Student: The target is an Fe2OG dioxygenase domain-containing protein from Brassica, and the binder is a 94-residue minibinder.

Target sequence: MDSCFDVAGSMMEFSKHMKALGELLFELLSEALGQNSSHLKDIDCAKSQVMFCQYYPPCPQPDLTLGLSKHTDFSYLTVLLQDNIGGLQVLHDQTWIDVPPVPRALVANMGDLLQLITNDKFISAEHRVVWIFCTAYFSTMFLQHIHEG

Starting design: QPRDRVKILLRYQPARDDKTRLRPALVPDDDPEVTLIIVAPAAGGGGPRLRIKQFTFPNADPKDEGELDLAQFLDFIEKNPDARRQMRDALRSL

Predicted complex (target, then binder):
């Protein structure tokens, strides 16, 4: 079986477009904060990008296995592409809420760094992946830029 | 080819009584619109629900056989101040 996502044929192109989407989102988030459009980009929120590919193979006893334990993202912004099987959940008020698996939908999560620099205007949500039959996630994270000096 | 096109969907349901993860319907798939899913807790004391923001945009090329790619979405937003403003206002209300 081919991978659950076939992103490899244009991985570089996909990464470029995900970066452009992130830059658009940072512009809109800056304006939502009452700042000029360049505010978050001027402090390098969109400068460093890392792409991850995660695959969760079939599990004979899925009720007993968690695919990815709960966490928050240590990032400014995480944009992920999920397959149509699902398993992503977000924690809100002690209750896990499913993110429905829409084929090739992009899901944007606010990260811990964004929450910090916006003084909690945008909240980073805990999320997890419960194990399901077979799923894959491609994500890109906009991380703190590492200074060269 | 097929990976140049991504459907973006923003929709979801509040939690159920007993912390079940069952959720109702996905966005109808008969229209190739672009929808971005934004996931955020309600700000302040907004109660037990997530805020859900949906950005739905028209098919950029109805003659293109069923795919809207991310590049076309980004170009559409750049050239459509009303759509861009709607996204910003939705984010402001998070």
């Amino acid at each position: 079986m081919d991978s659950c996502f076939d992103v490899a044929g244009s991985m570089m192109e996909f990464s470029k477009h995900m970066k452009a989407l992130g830059e658009l989102l940072f512009e809109l988030l800056s304006e939502a904060l009452g700042q000029n459009s360049s505010h978050l980009k001027d402090i390098d929120c969109a400068k460093s990008q890392v792409m991850f590919c995660q695959y969760y193979p079939p599990c004979p006893q899925p009720d007993l296995t968690l695919g990815l334990s709960k966490h928050t993202d240590f990032s400014y912004l995480t944009v992920l592409l999920q397959d149509n099987i699902g398993g992503l959940q977000v924690l809100h008020d002690q209750t896990w809420i499913d993110v429905p698996p829409v084929p090739r939908a992009l899901v944007a999560n606010m990260g811990d760094l964004l929450q910090l620099i916006t003084n909690d205007k945008f909240i980073s949500a805990e999320h997890r992946v419960v194990w399901i039959f077979c799923t894959a996630y491609f994500s890109t994270m906009f991380l703190q830029h590492i200074h060269e000096g | 080819q097929p990976r140049d096109r991504v459907k973006i969907l923003l929709r979801y349901q509040p939690a159920r009584d007993d912390k079940t993860r069952l959720r109702p319907a996905l966005v109808p798939d008969d229209d190739p619109e672009v929808t971005l899913i934004i996931v955020a807790p309600a700000a302040g004391g907004g109660g037990p629900r997530l805020r859900i923001k949906q950005f739905t945009f028209p098919n950029a090329d109805p003659k293109d056989e069923g795919e809207l790619d991310l590049a076309q979405f980004l170009d559409f937003i750049e050239k459509n101040p009303d759509a861009r403003r709607q996204m910003r206002d939705a984010l402001r209300s998070l």

How does the binder sit?

Tutor: Its fourth strand pairs with a target strand, with I37 and V39 making backbone hydrogen bonds to the target's L106 and A108. Two binder helices lay L70, L74, I77, M87 and L91 against a helical target surface that includes H17, L21, L24 and L28, while binder R84 forms salt bridges with target E27 and E31. All the structures and outcomes here come from computation, and none is measured.

Student: With that design as the template, what does K to R at position 19 do?

Tutor: K19 lies in a loop without lasting target contact. The mutation is computed to be neutral. The pose moves, but arginine finds no partner either, and the template stays.

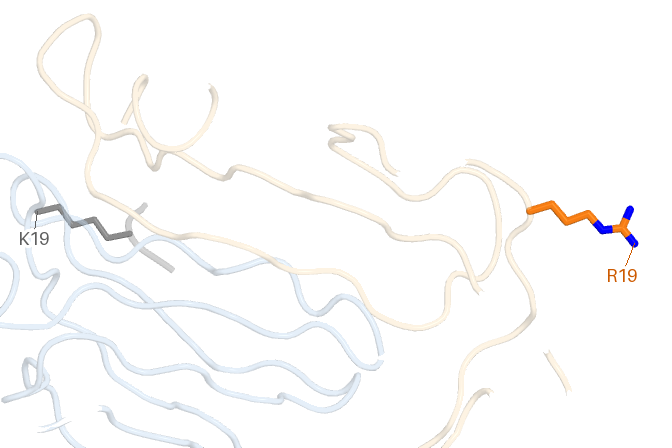
K to R at position 19, with the old side chain gray and the new one orange; target residues, blue elsewhere, are too distant to appear. Dashes in these pictures mark polar contacts in a single prediction; some don't hold up in repeat predictions, and the text doesn't count them.

Student: And F to M at position 73?

Tutor: F73, in the first helix, only grazes target L21. This design is expected to be a stronger binder and becomes the template. M73 packs against L21, and the binder resettles with its L68 against target L81, R104 and L106. Flexible methionine probably fits this hydrophobic surface better than a rigid ring.

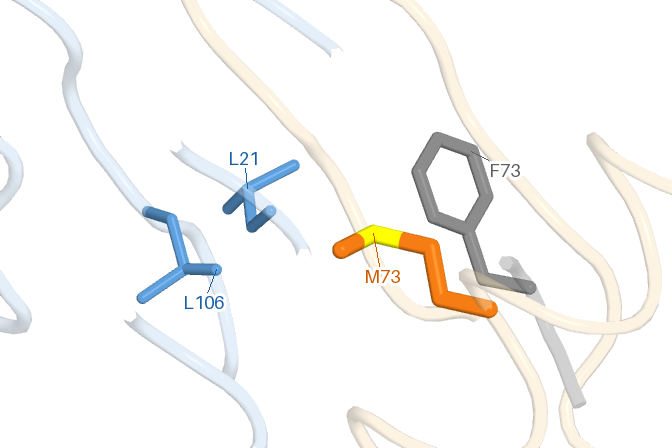
F to M at position 73, beside target L21 and L106.

Student: What about T to L at position 35 with V to I at position 39?

Tutor: Both belong to the pairing strand, where T35 touches target A105 and V39 touches V90 and V99. Together they are computed to be neutral, so neither is kept. The pose shifts, and position 35 loses its packing, but both positions retain their backbone hydrogen bonds, which may matter more here.

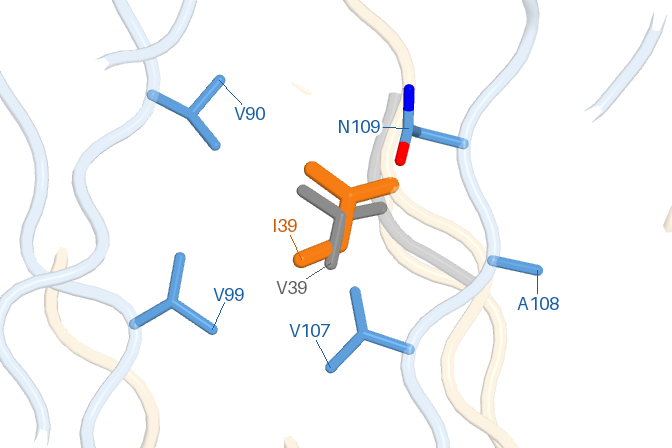
V to I at position 39, near target V90, V99 and A108.

Student: On that same strand, L to I at position 36 with I to L at position 38?

Tutor: L36 rests on target L106, while I38 brushes A108 and M110. The result is expected to be a much weaker binder and is dropped. No reliable pose emerges, so contacts cannot explain it. Side-chain branching may matter at one or both positions.

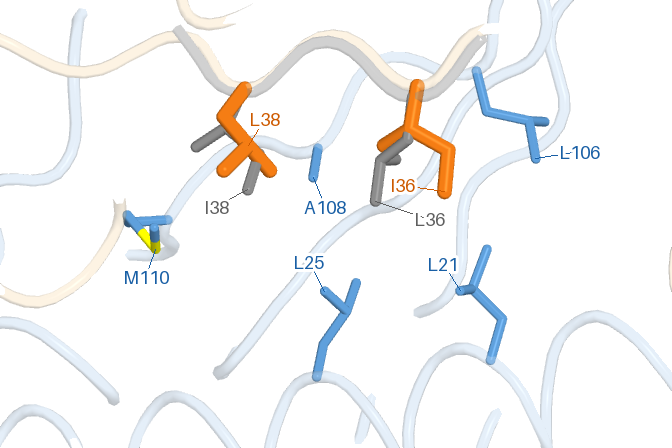
L to I at position 36 and I to L at position 38, with target L106, A108 and M110.

Student: How about P to F at position 24 with R to Y at position 84?

Tutor: P24, in the third strand, has no stable target contact. R84, in the second helix, pairs with target E27 and E31 and leans on L28. The combination is computed to be strongly unfavorable, and the template stays. The binder cannot be placed with confidence. Tyrosine cannot form those salt bridges, but neither mutation can be singled out.

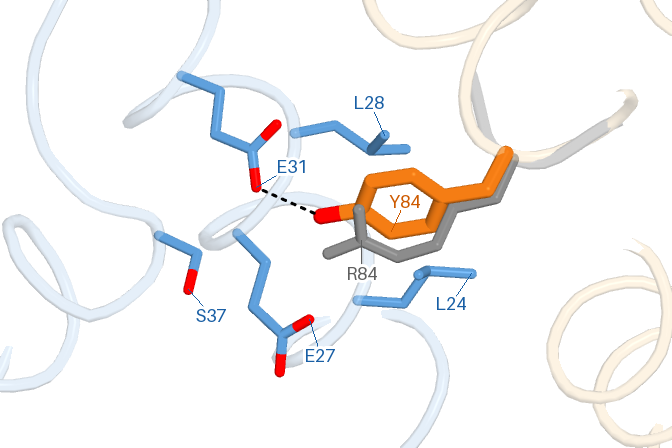
R to Y at position 84, with target E27, L28 and E31.

Student: What comes of P to A at position 41 with E to R at position 78?

Tutor: P41, on the pairing strand, sits against target I123 and A125; E78, in the first helix, has no steady partner. The pair is computed to be favorable, and both enter the template. A41 keeps the packing and adds a backbone hydrogen bond with I123, plausibly because alanine has the amide hydrogen that proline lacks. In the shifted pose, binder P24 and L26 bond to the backbone of target D98. R78 makes no steady contact, though it may still contribute.

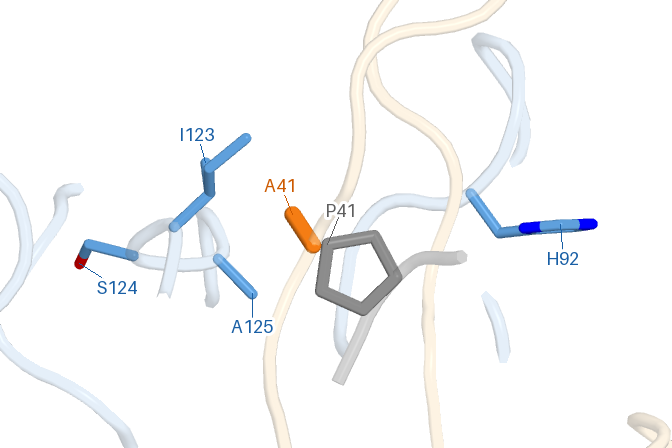
P to A at position 41, beside target I123, S124 and A125.

Student: And L to V at both positions 68 and 74?

Tutor: Loop residue L68 nestles against target L81, R104 and L106, and helical L74 against A20 and L21. This design is expected to be a far weaker binder and is set aside. V74 keeps its partners and adds L24, but V68 loses touch, the pose changes, and the binder's third strand loses some bonds to target D98. Valine's shorter reach at 68 seems the likelier cause.

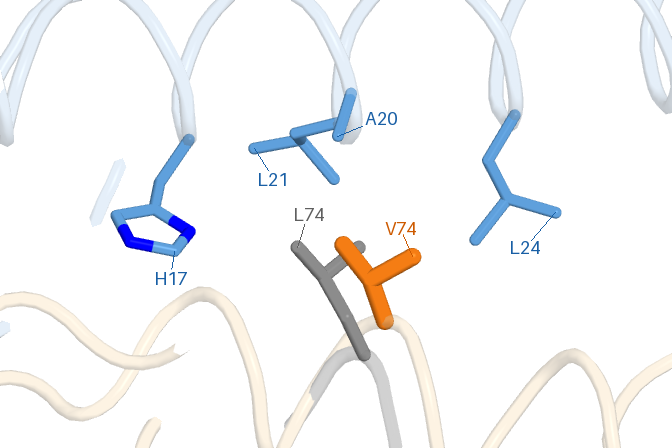
L to V at position 74, with target A20, L21 and L24.

Student: What of L to D at position 68 with R to M at position 88?

Tutor: L68 has those same partners, and R88, in the second helix, forms a salt bridge with target E31. These mutations are computed to be highly unfavorable and are discarded. The binder shifts, leaving D68 just skimming target H17, while M88 lies against E31 and A32 without the salt bridge. Aspartate probably suits the leucine patch poorly, though either mutation could be costly.

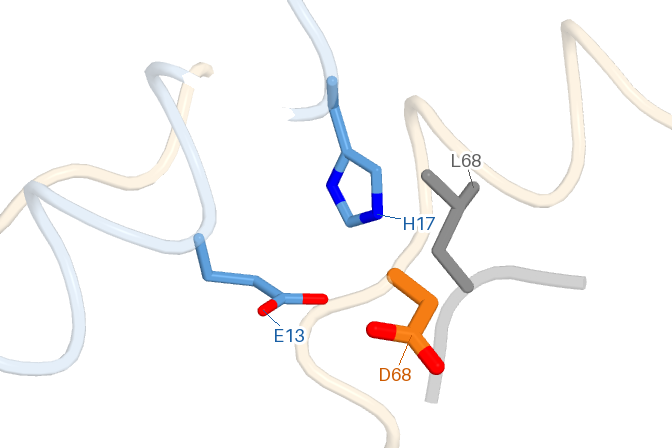
L to D at position 68, with target E13 and H17.

Student: Next, V to Q at position 34 with L to V at position 70?

Tutor: V34, on the pairing strand, hardly reaches target R104. L70, in the first helix, contacts target F14, H17, M18 and L106. The design is expected to be a stronger binder, making it the new template. Q34 packs against R104, which also gains hydrogen bonds from binder N59 and D64, and V70 meets target F14, H17 and L21. Closer engagement of R104 may explain the gain, but the mutations' shares are unknown.

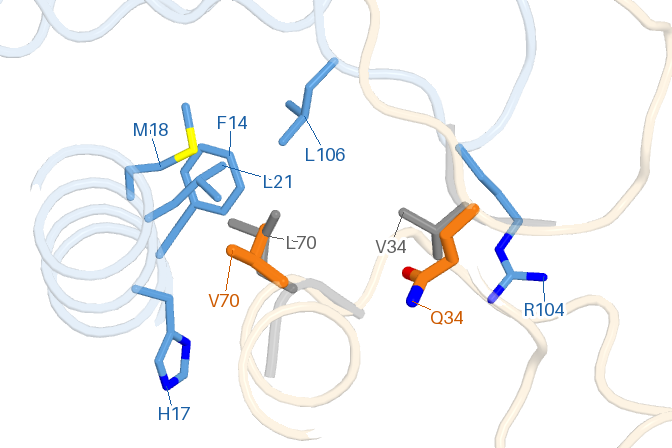
V to Q at position 34 and L to V at position 70, with target F14, H17, L21 and R104.

Student: What does D to P at position 29 do?

Tutor: D29 is a loop residue with no regular target contact. Predicted binding is essentially unchanged, as is the template. Proline touches target V102, apparently to little effect.

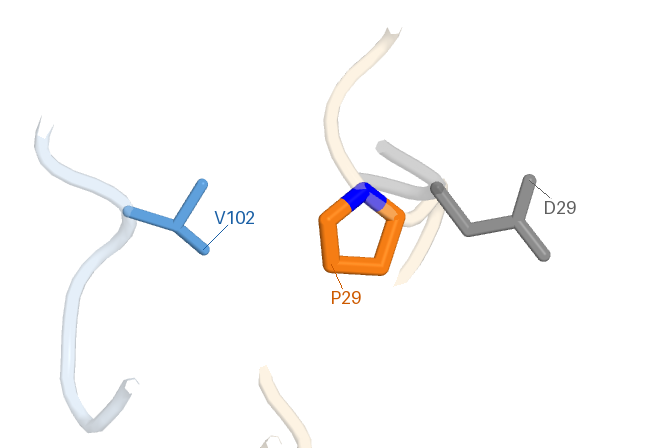
D to P at position 29, beside target V102.

Student: And A to P at position 25 with R to Y at position 84?

Tutor: A25, in the third strand, touches target D98, and R84 still bridges to E27 and E31. This pair is computed to be neutral and is not adopted. P25 loses its contact, while Y84 lies against target L24, L28 and E31 and hydrogen-bonds to E31. Aromatic packing may offset the lost salt bridges, which appear dispensable in this template.

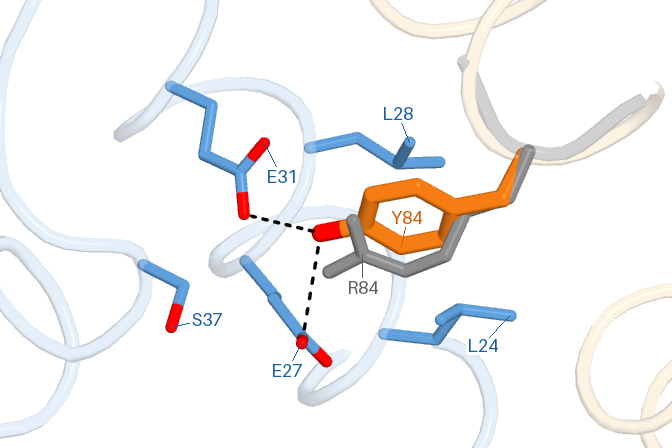
R to Y at position 84, among target L24, E27, L28 and E31.

Student: What about P to F at position 24 with A to P at position 25?

Tutor: P24 now touches target I97 and bonds to the backbone of D98, the residue A25 rests on. The design is expected to bind about as well as the template, which stays. Those contacts disappear, but F24 finds target V99 and P100, perhaps an even trade.

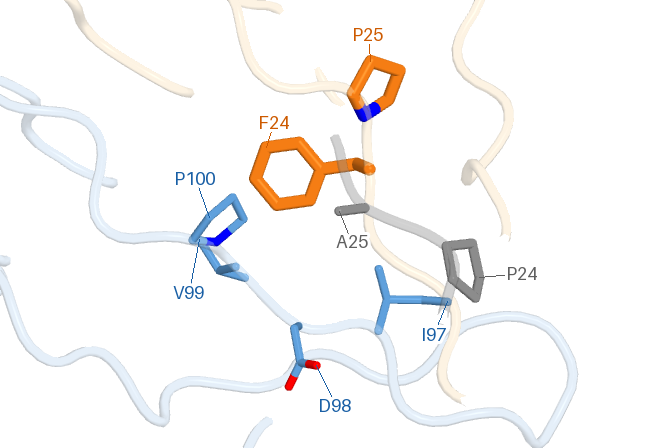
P to F at position 24 and A to P at position 25, along target I97 through P100.

Student: How does R to M at position 49 fare with L to M at position 68?

Tutor: R49, in the fifth strand, lies against target H92 and forms a salt bridge with D93; L68 occupies its L81, R104 and L106 patch. The pair is computed to be unfavorable and is left behind. M68 keeps the patch and adds target A105, but M49 retains only H92. Hydrogen bonds from binder P48 to target D93 and binder N59 to target R104 also vanish. Releasing D93 is a plausible cause, although M68 may share responsibility.

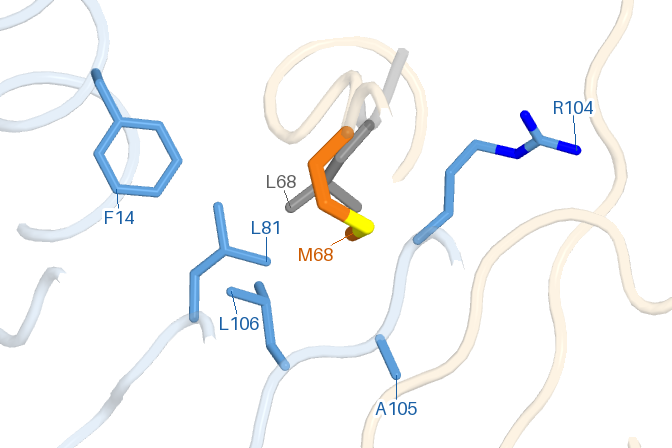
L to M at position 68, with target L81, R104, A105 and L106.

Student: And P to F at position 24 alone?

Tutor: P24 again starts against target I97 and D98. Alone, the mutation is computed to be neutral, so proline stays. F24 moves onto target V99 and P100. Since Y84 is also tolerated here, their earlier joint setback probably reflects the combination or the older template.

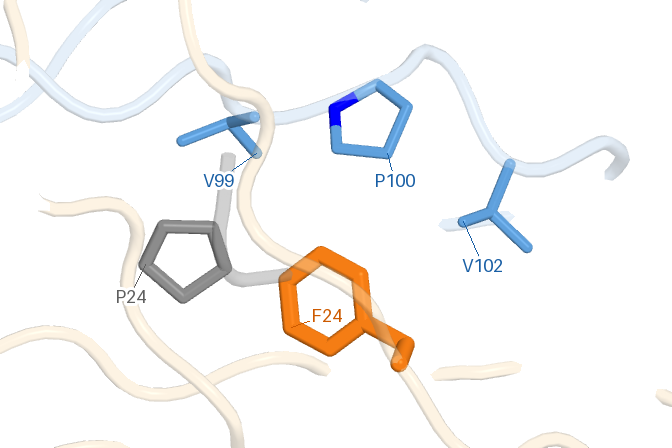
P to F at position 24, with target V99, P100 and V102.

Student: What about D to A at position 30?

Tutor: D30 sits in a loop with no persistent target partner. The design is expected to be neither a stronger nor a weaker binder, and is not retained. Alanine likewise makes no steady contact, which probably explains that.

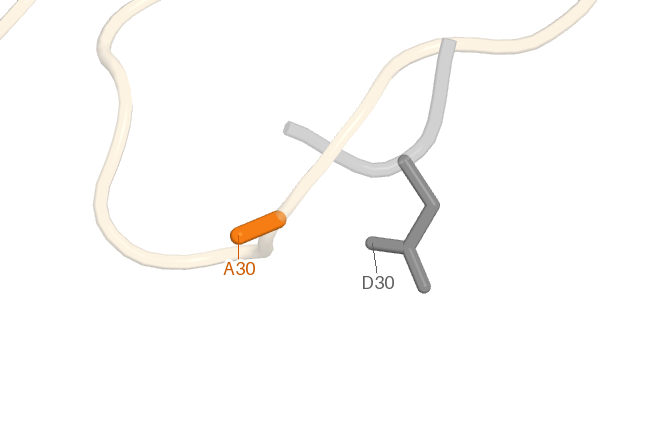
D to A at position 30, with no target residue near enough to show.

Student: Which design comes out best overall?

Tutor: The template carrying M73, A41, R78, Q34 and V70. It is expected to be a much stronger binder than the start, and its interface is predicted with confidence.

Final design: QPRDRVKILLRYQPARDDKTRLRPALVPDDDPEQTLIIVAAAAGGGGPRLRIKQFTFPNADPKDEGELDVAQMLDFIRKNPDARRQMRDALRSL

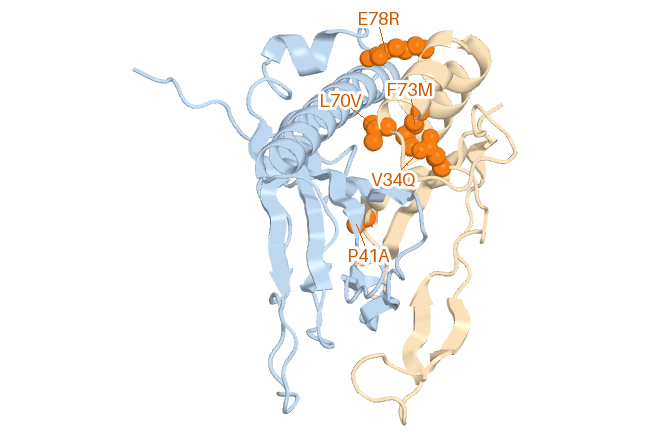
The final complex, with the target pale blue, the binder pale orange and the mutated side chains as orange spheres.

Student: So what does this target want from a binder?

Tutor: The predictions favor backbone pairing along binder positions 35 to 41, with alanine at 41 bonding to target I123, plus third-strand bonds to target D98. They favor hydrophobic side chains at 70, 73, 74, 77, 87 and 91 against the target's helical surface, with methionine at 73 the only gain traced to a single mutation. Around these, they favor leucine at 68, glutamine at 34 beside target R104, and arginine at 49 facing target D93, while 84 can accommodate arginine or tyrosine.

The warnings all come from paired mutations: the predictions argue against shortening or charging position 68, swapping leucine and isoleucine at 36 and 38, and removing the positive charge at 49 or 88. The mutations tried at loop positions 19, 29 and 30 offer no computed benefit.